Q: The target is a GGDEF domain-containing protein from Anaeromicrobium sediminis.

Target sequence: MKKINDTYGHQVDDQVIIKISKLLTDICRETDYVGRYGGEEFLVVLTDNNEDGAKNFSERFRREVENLDFGLPTQVTVSGGVKTYENESAEEMIKLADGALYEAKERGRNCIISA

Starting minibinder: SILEIYLKAASYLDSLSEQEKQGKNVSEAKKLIKKILLLIKKGDPDFIEALEEFRKYVKENNIELEDKAIVFAFRI

Predicted starting complex, target first:
């Protein structure tokens, strides 16, 4: 797992991060890349996959997080998006991820946006 | 950056998998690129030489590759 503690906010309980990371380890392929680029933001590069498989993966992940017991009084969910990249830089990927996160927020969170 | 290198290697694997579904024999190229992805993930600089060998292999075998990677980004 890449560095977890940037100076970005610490609103999310560490035990939530640990459980989410464990779930990703369990469902990601060995060749998938999981990167954390903020306190609460993750980027997953899916390999040996296609857009339909990526939609199924992300929706499965969303659902499993929604149903996971974090031992907290508040429901924990994830929001995000799936996007196909063609020769984009890391900075452009982060911009696209932020766009998907913004759209998910507008739709009420706990959703996956396909671009 | 390492992420950009990883994305390109991942796009190669995705391209090879699509060609395999179309009936092309790319199993050896897939083995090579999977090894490269794992080397990059653990920060092993051997990936540099392995990528060079991979590019030579695909050129010699007339294997065409597309630069497309699939990314899932999310926030808690």
């Amino acid at each position: 797992m890449k560095k977890i503690n940037d100076t970005y906010g610490h609103q999310v309980d560490d035990q939530v991060i640990i459980k989410i990371s464990k779930l990703l380890t369990d469902i990601c392929r060995e060749t998938d890349y999981v990167g954390r680029y903020g306190g609460e933001e993750f980027l997953v590069v899916l390999t040996d996959n296609n857009e339909d498989g990526a939609k199924n993966f992300s929706e499965r992940f969303r659902r499993e997080v929604e149903n996971l017991d974090f031992g907290l009084p508040t429901q924990v969910t994830v929001s995000g998006g799936v996007k196909t990249y063609e020769n984009e830089s890391a900075e452009e990927m982060i911009k696209l991820a932020d766009g998907a996160l913004y759209e998910a927020k507008e739709r009420g969170r706990n959703c996956i946006i396909s671009a | 950056s390492i992420l950009e290198i990883y994305l390109k290697a991942a796009s190669y694997l995705d391209s090879l998998s699509e060609q395999e579904k179309q009936g092309k024999n790319v199993s050896e190229a897939k083995k090579l690129i999977k090894k490269i992805l794992l080397l990059i993930k653990k920060g092993d600089p051997d990936f540099i030489e392995a990528l060079e060998e991979f590019r030579k292999y695909v050129k010699e075998n007339n294997i065409e590759l597309e630069d497309k990677a699939i990314v899932f980004a999310f926030r808690i």

All structures and binding outcomes here are computer predictions, not measurements.

What does F74L, in the binder's strand, do?

A: It makes a poorer predicted binder. Phe74 nestles among the target's Ile20, Leu24, Phe42, Phe61 and Val78, and its backbone hydrogen-bonds to that of Phe42. With leucine, the binder cannot be placed reliably, suggesting that this hydrophobic pocket needs the larger aromatic ring.

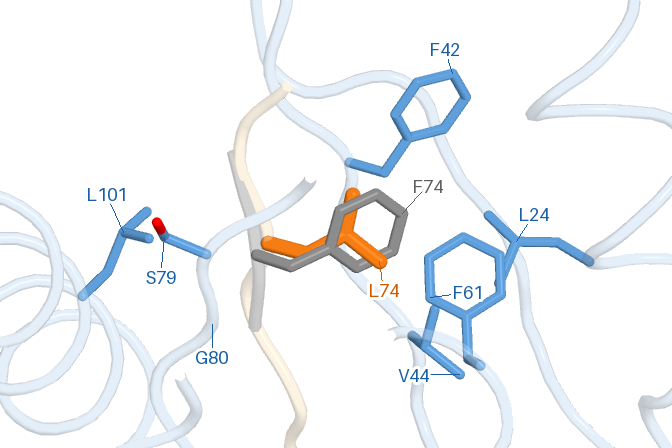
F74L, with the old side chain gray, the new one orange, and target residues including Leu24, Phe42 and Phe61 blue. Throughout, dashed lines are the polar contacts of just the one model drawn; the text counts only contacts that most of the models share.

Q: What about E4L, in the first helix?

A: Predicted binding is about the same, so the swap is not kept. Glu4 touches the target's Ser89 and Ala90 and hydrogen-bonds to the Ala90 backbone. Leucine gives up that bond but rests against Ala90 and Glu91, apparently an even trade.

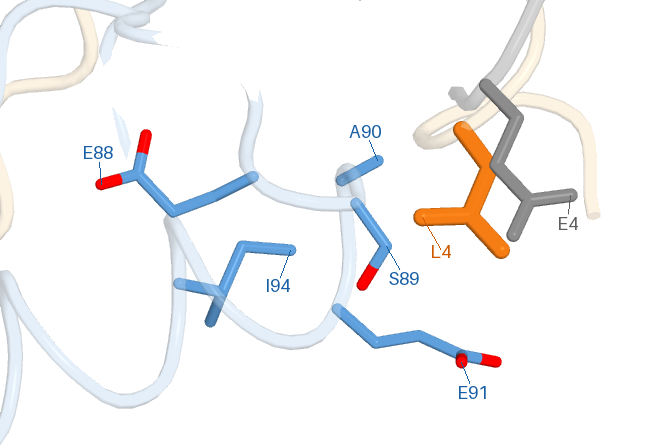
E4L beside target residues Ser89, Ala90 and Glu91.

Q: And K41E, in the second helix?

A: The modelled interaction gets weaker. Lys41 donates hydrogen bonds to the backbone of the target's Glu30 and Asp32, and the mutant has no dependable bound arrangement. Glutamate cannot donate those bonds, and this acidic loop probably repels it.

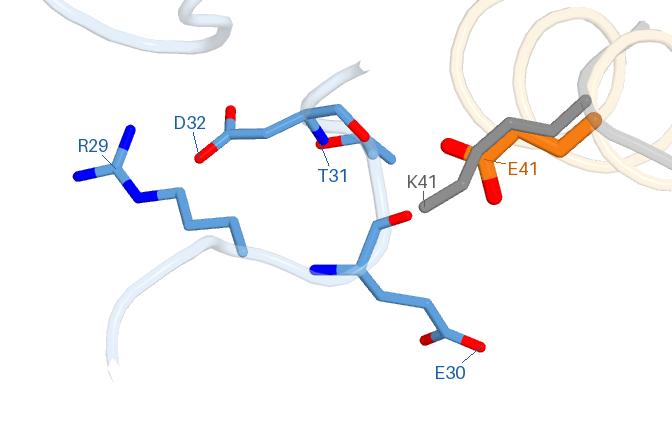
K41E with target residues Glu30, Thr31 and Asp32.

Q: How does I76H, at the binder's C-terminus, fare?

A: It is a predicted loss. Ile76 lies against the target's Val12, Val16, Ile20 and Phe42, with a backbone hydrogen bond to Glu40. Histidine leaves the docking uncertain, perhaps because its polar ring suits this greasy patch poorly.

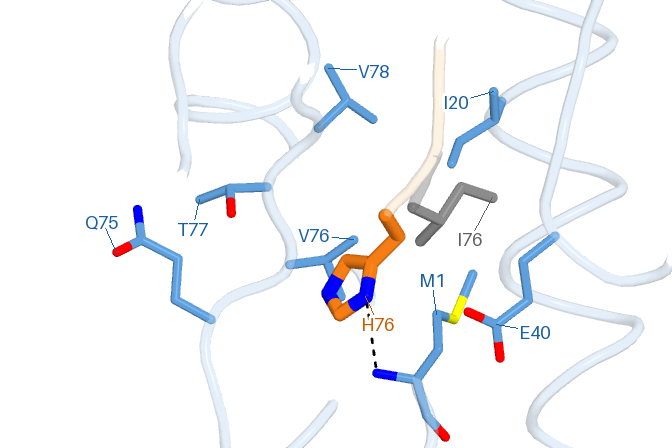
I76H near target residues Ile20, Glu40 and Val78.

Q: What happens with K8L, in the first helix?

A: The modelled interaction is essentially unchanged, and lysine stays. Neither side chain makes a lasting contact with the target here, which may explain the indifference.

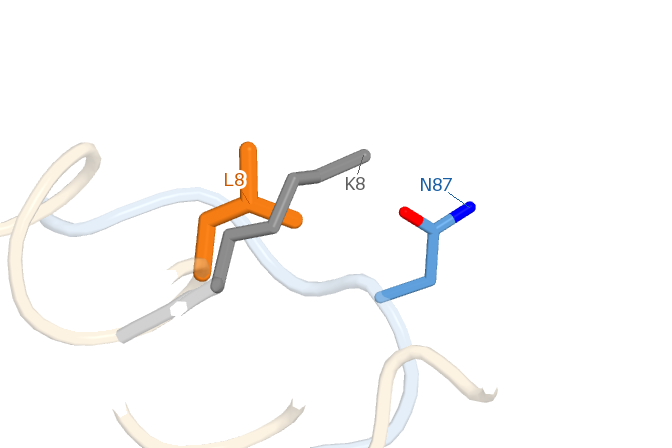
K8L with target residue Asn87.

Q: What if Y6L, K41P and R75V come together?

A: That mutant is inferior by the score, and its position on the target is unresolved. In the working design, Tyr6 touches the target's Tyr33 and Val45 and hydrogen-bonds to the Thr31 backbone, while the binder's Lys41 holds the same loop. Arg75, in the binder's strand, forms salt bridges with the target's Glu40 and Glu41. The swaps remove all these polar side-chain groups, and proline may distort the helix, but no single swap can be blamed.

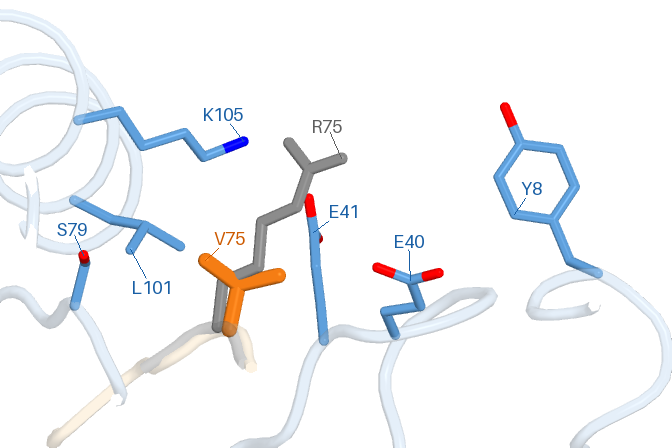
R75V among target residues Glu40, Glu41 and Leu101.

Q: How about A10Y, in the first helix?

A: It brings a large predicted loss. Ala10 only grazes the target's Val45 and Thr47, and no trustworthy complex emerges with tyrosine. The helix probably sits too close to the target to admit a bulky ring.

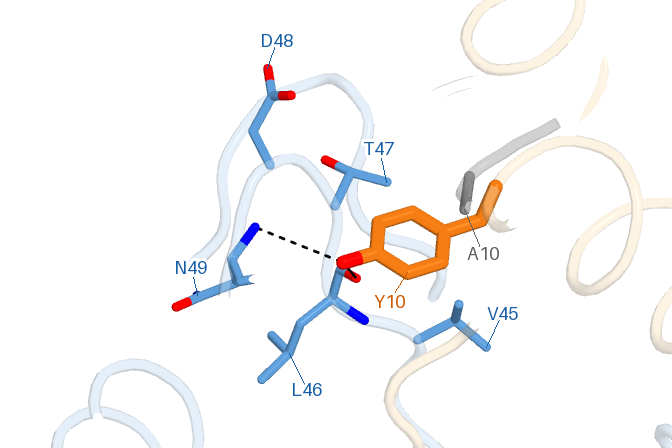
A10Y beside target residues Val45, Leu46 and Thr47.

Q: And L3Y, near the start of that helix?

A: Predicted binding holds level, so leucine remains. Leu3 meets the target's Tyr33, Leu43 and Ala90. Tyrosine keeps Tyr33 and Leu43 and exchanges Ala90 for Gly35 and Tyr37. There seems to be room for a ring, but no reward for it.

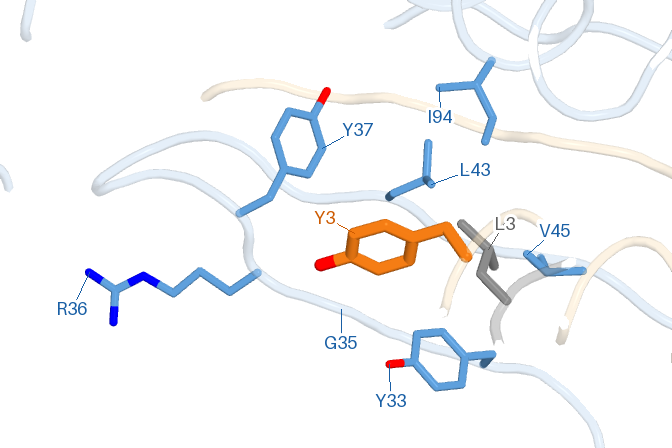
L3Y among target residues Tyr33, Gly35, Tyr37 and Leu43.

Q: What comes of combining L37D, D67N and A73S?

A: The result is a far poorer predicted binder, with no convincing placement. Leu37, in the second helix, leans on the target's Thr31, while the binder's loop residue Asp67 only skims the target's Tyr85 to Asn87. Ala73, in the binder's strand, makes a backbone hydrogen bond with the target's Gly81 and faces its Ala97. A new charge near the acidic loop or a buried hydroxyl could be costly, but their effects cannot be separated.

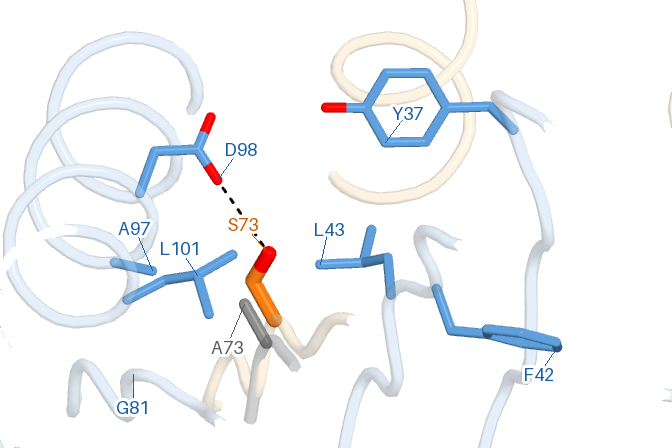
A73S with target residues Leu43, Gly81 and Ala97.

Q: What does D14E do in the first helix?

A: It weakens the modelled interaction. Asp14 hydrogen-bonds to the backbone of the target's Asp48, and with glutamate the binding mode becomes uncertain. Since the charge is unchanged, the extra length is the likely problem.

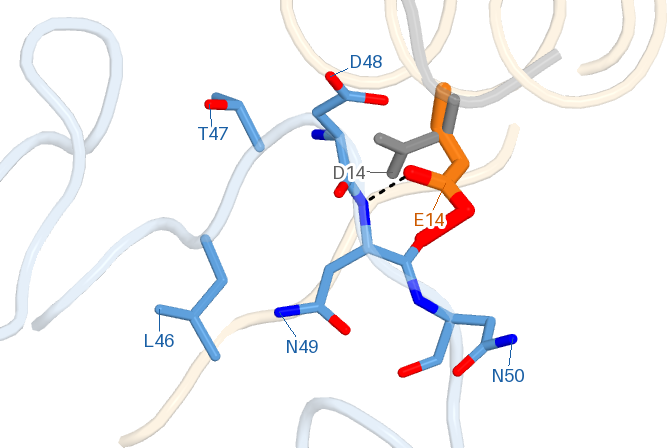
D14E near target residues Thr47, Asp48 and Asn49.

Q: And F74P, in the strand?

A: This mutant is inferior by the score and cannot be docked with confidence. Proline lacks both the ring that Phe74 puts into the target's pocket and the backbone NH used in strand pairing, so packing and pairing may both suffer.

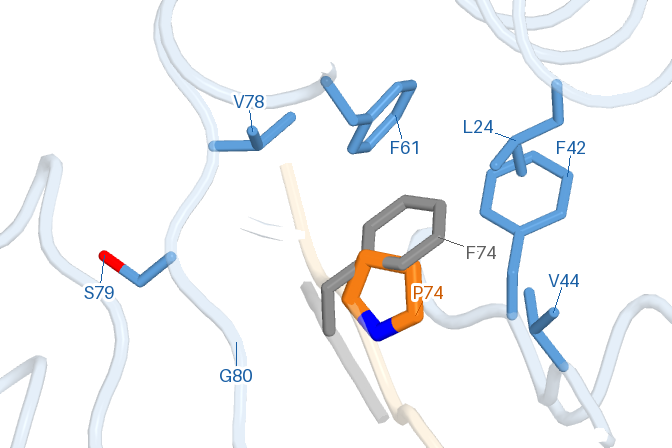
F74P among target residues Leu24, Phe42, Phe61 and Val78.

Q: What about A69G, in the loop before the strand?

A: It gives a large predicted gain and becomes the working design. Glycine keeps alanine's backbone hydrogen bond with the target's Tyr85. Elsewhere, the binder's Glu4 picks up the target's Glu91, and the binder's Val71 loses the target's Leu43. These small shifts do not explain the gain. Glycine's backbone freedom may let the loop lead into the strand with less strain.

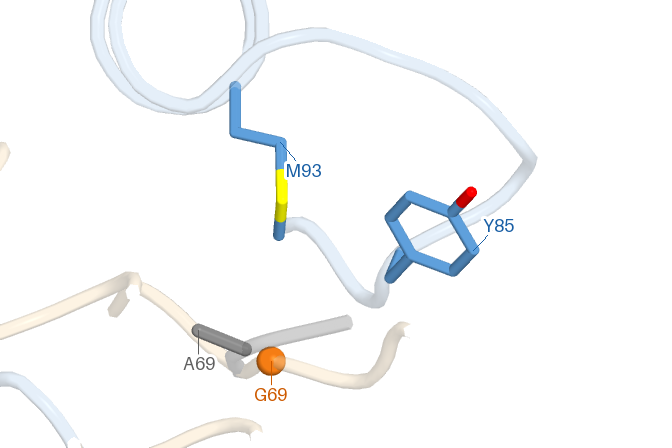
A69G with target residues Tyr85 and Met93.

Q: How does I70V, at the start of the strand, compare with that?

A: It is a poorer predicted binder and is set aside. Like isoleucine, valine hydrogen-bonds through its backbone to the target's Leu46 and touches Leu46, Asn49, Asn50 and Ala54. The side chain is one carbon smaller, but its unchanged partners offer no clear explanation.

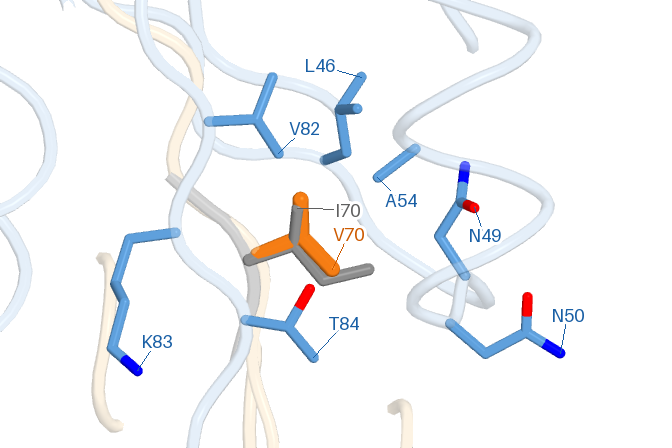
I70V among target residues Leu46, Asn49, Asn50 and Ala54.

Q: What is the effect of F74V?

A: The modelled interaction gets much weaker. Valine retains the backbone bond to the target's Phe42 and still touches Phe42, Phe61 and Val78, but no longer reaches Ile20, Leu24 or Val44. A salt bridge gained between the binder's Arg75 and the target's Glu41 does not compensate. As with leucine and proline, the pocket is probably underfilled.

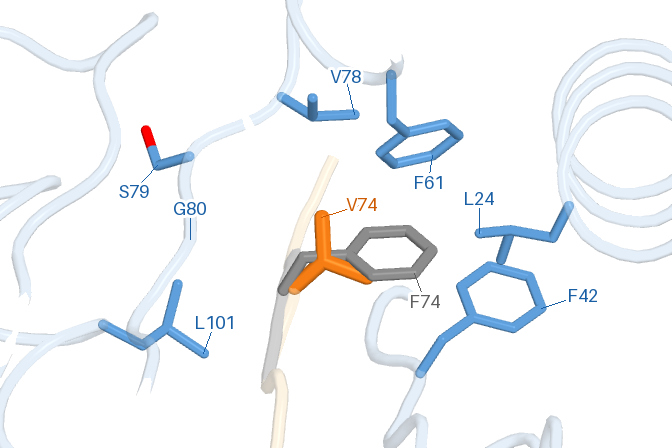
F74V with target residues Leu24, Phe42, Phe61 and Val78.

Q: And L3T, K68R and I70V together?

A: This mutant is superior by the score, and all three swaps join Gly69 in the working design. Thr3 touches the target's Tyr33, Leu43 and Ile94, just as leucine does. Arg68, in the binder's loop, only brushes the target's Tyr85, like lysine, and Val70 keeps isoleucine's partners.

Elsewhere, the binder's Glu4, Leu13 and Ile76 gain contact with the target's Ile94, Thr47 and Phe42, respectively, while its Leu37 and Val71 lose the target's Thr31 and Ala97. Since I70V alone is a predicted loss, the benefit presumably comes from the other swaps or from the combination.

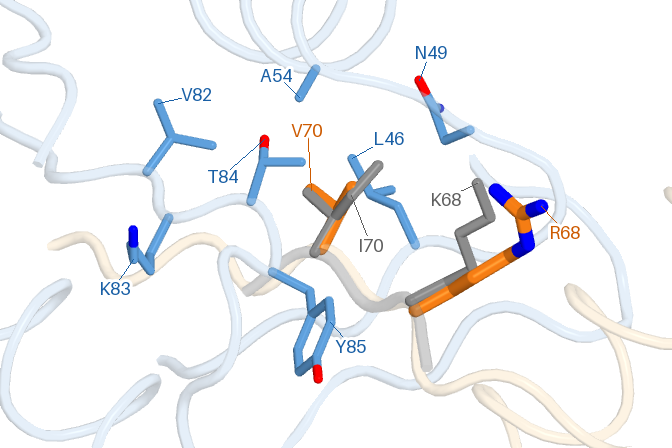
I70V and K68R with target residues Leu46, Asn49, Ala54 and Tyr85.

Q: What does L13Y, in the first helix, do?

A: It yields a better predicted binder and is carried forward. Leu13 touches the target's Thr31 and Thr47, and tyrosine keeps both while extending to Asp48. The binder also gains a salt bridge from its Lys34 to the target's Glu30, and contacts from its Tyr6 and Leu37 to the target's Asp32 and Thr31, although its Lys41 loses the target's Tyr33. A larger ring with a polar tip may suit these polar loops and help seat both helices.

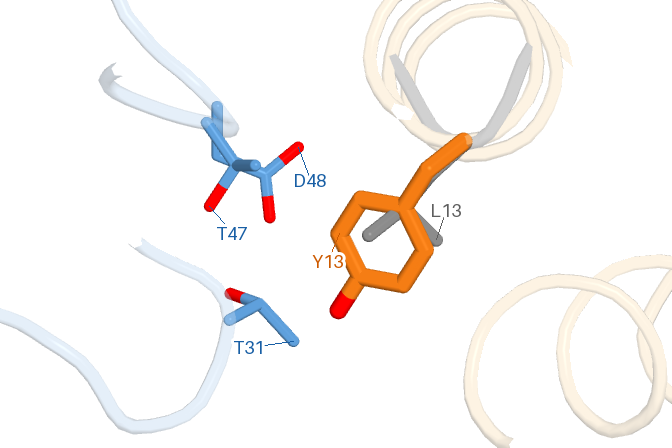
L13Y beside target residues Thr31, Thr47 and Asp48.

Q: Which design comes out best overall?

A: The one carrying L3T, L13Y, K68R, A69G and I70V. It is a far better predicted binder than the starting design, and its interface is modelled with confidence.

Final sequence: SITEIYLKAASYYDSLSEQEKQGKNVSEAKKLIKKILLLIKKGDPDFIEALEEFRKYVKENNIELEDRGVVFAFRI

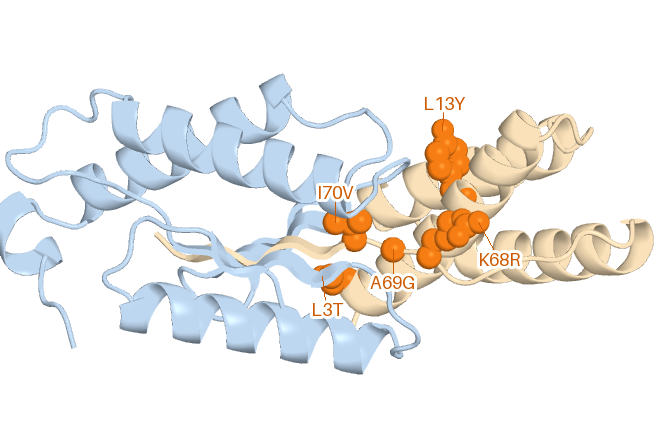
The whole final complex, with the target pale blue, the binder pale orange and the side chains that differ from the start as orange spheres.

Q: What does this target want from a binder?

A: The predictions favor a binder strand, residues 70 to 75, that hydrogen-bonds to target strands on both sides and buries aromatic rings. Phe74 outperforms leucine, valine and proline in the hydrophobic pocket, and Phe72 also packs extensively, though no swap tests it. At the strand's ends, the predictions favor a flexible Gly69 and a hydrophobic Ile76 over alanine and histidine. The binder's small Ala73 and its Arg75, paired with the target's Glu40 and Glu41, look worth keeping, although neither is tested alone.

On the binder's helices, they favor a small Ala10, an aromatic Tyr13, a short Asp14 and a positive, hydrogen-bonding Lys41, while positions 3, 4 and 8 tolerate the swaps tried. They argue against shrinking position 74, crowding position 10, lengthening position 14, or pointing a negative charge from position 41 at the target's acidic loop.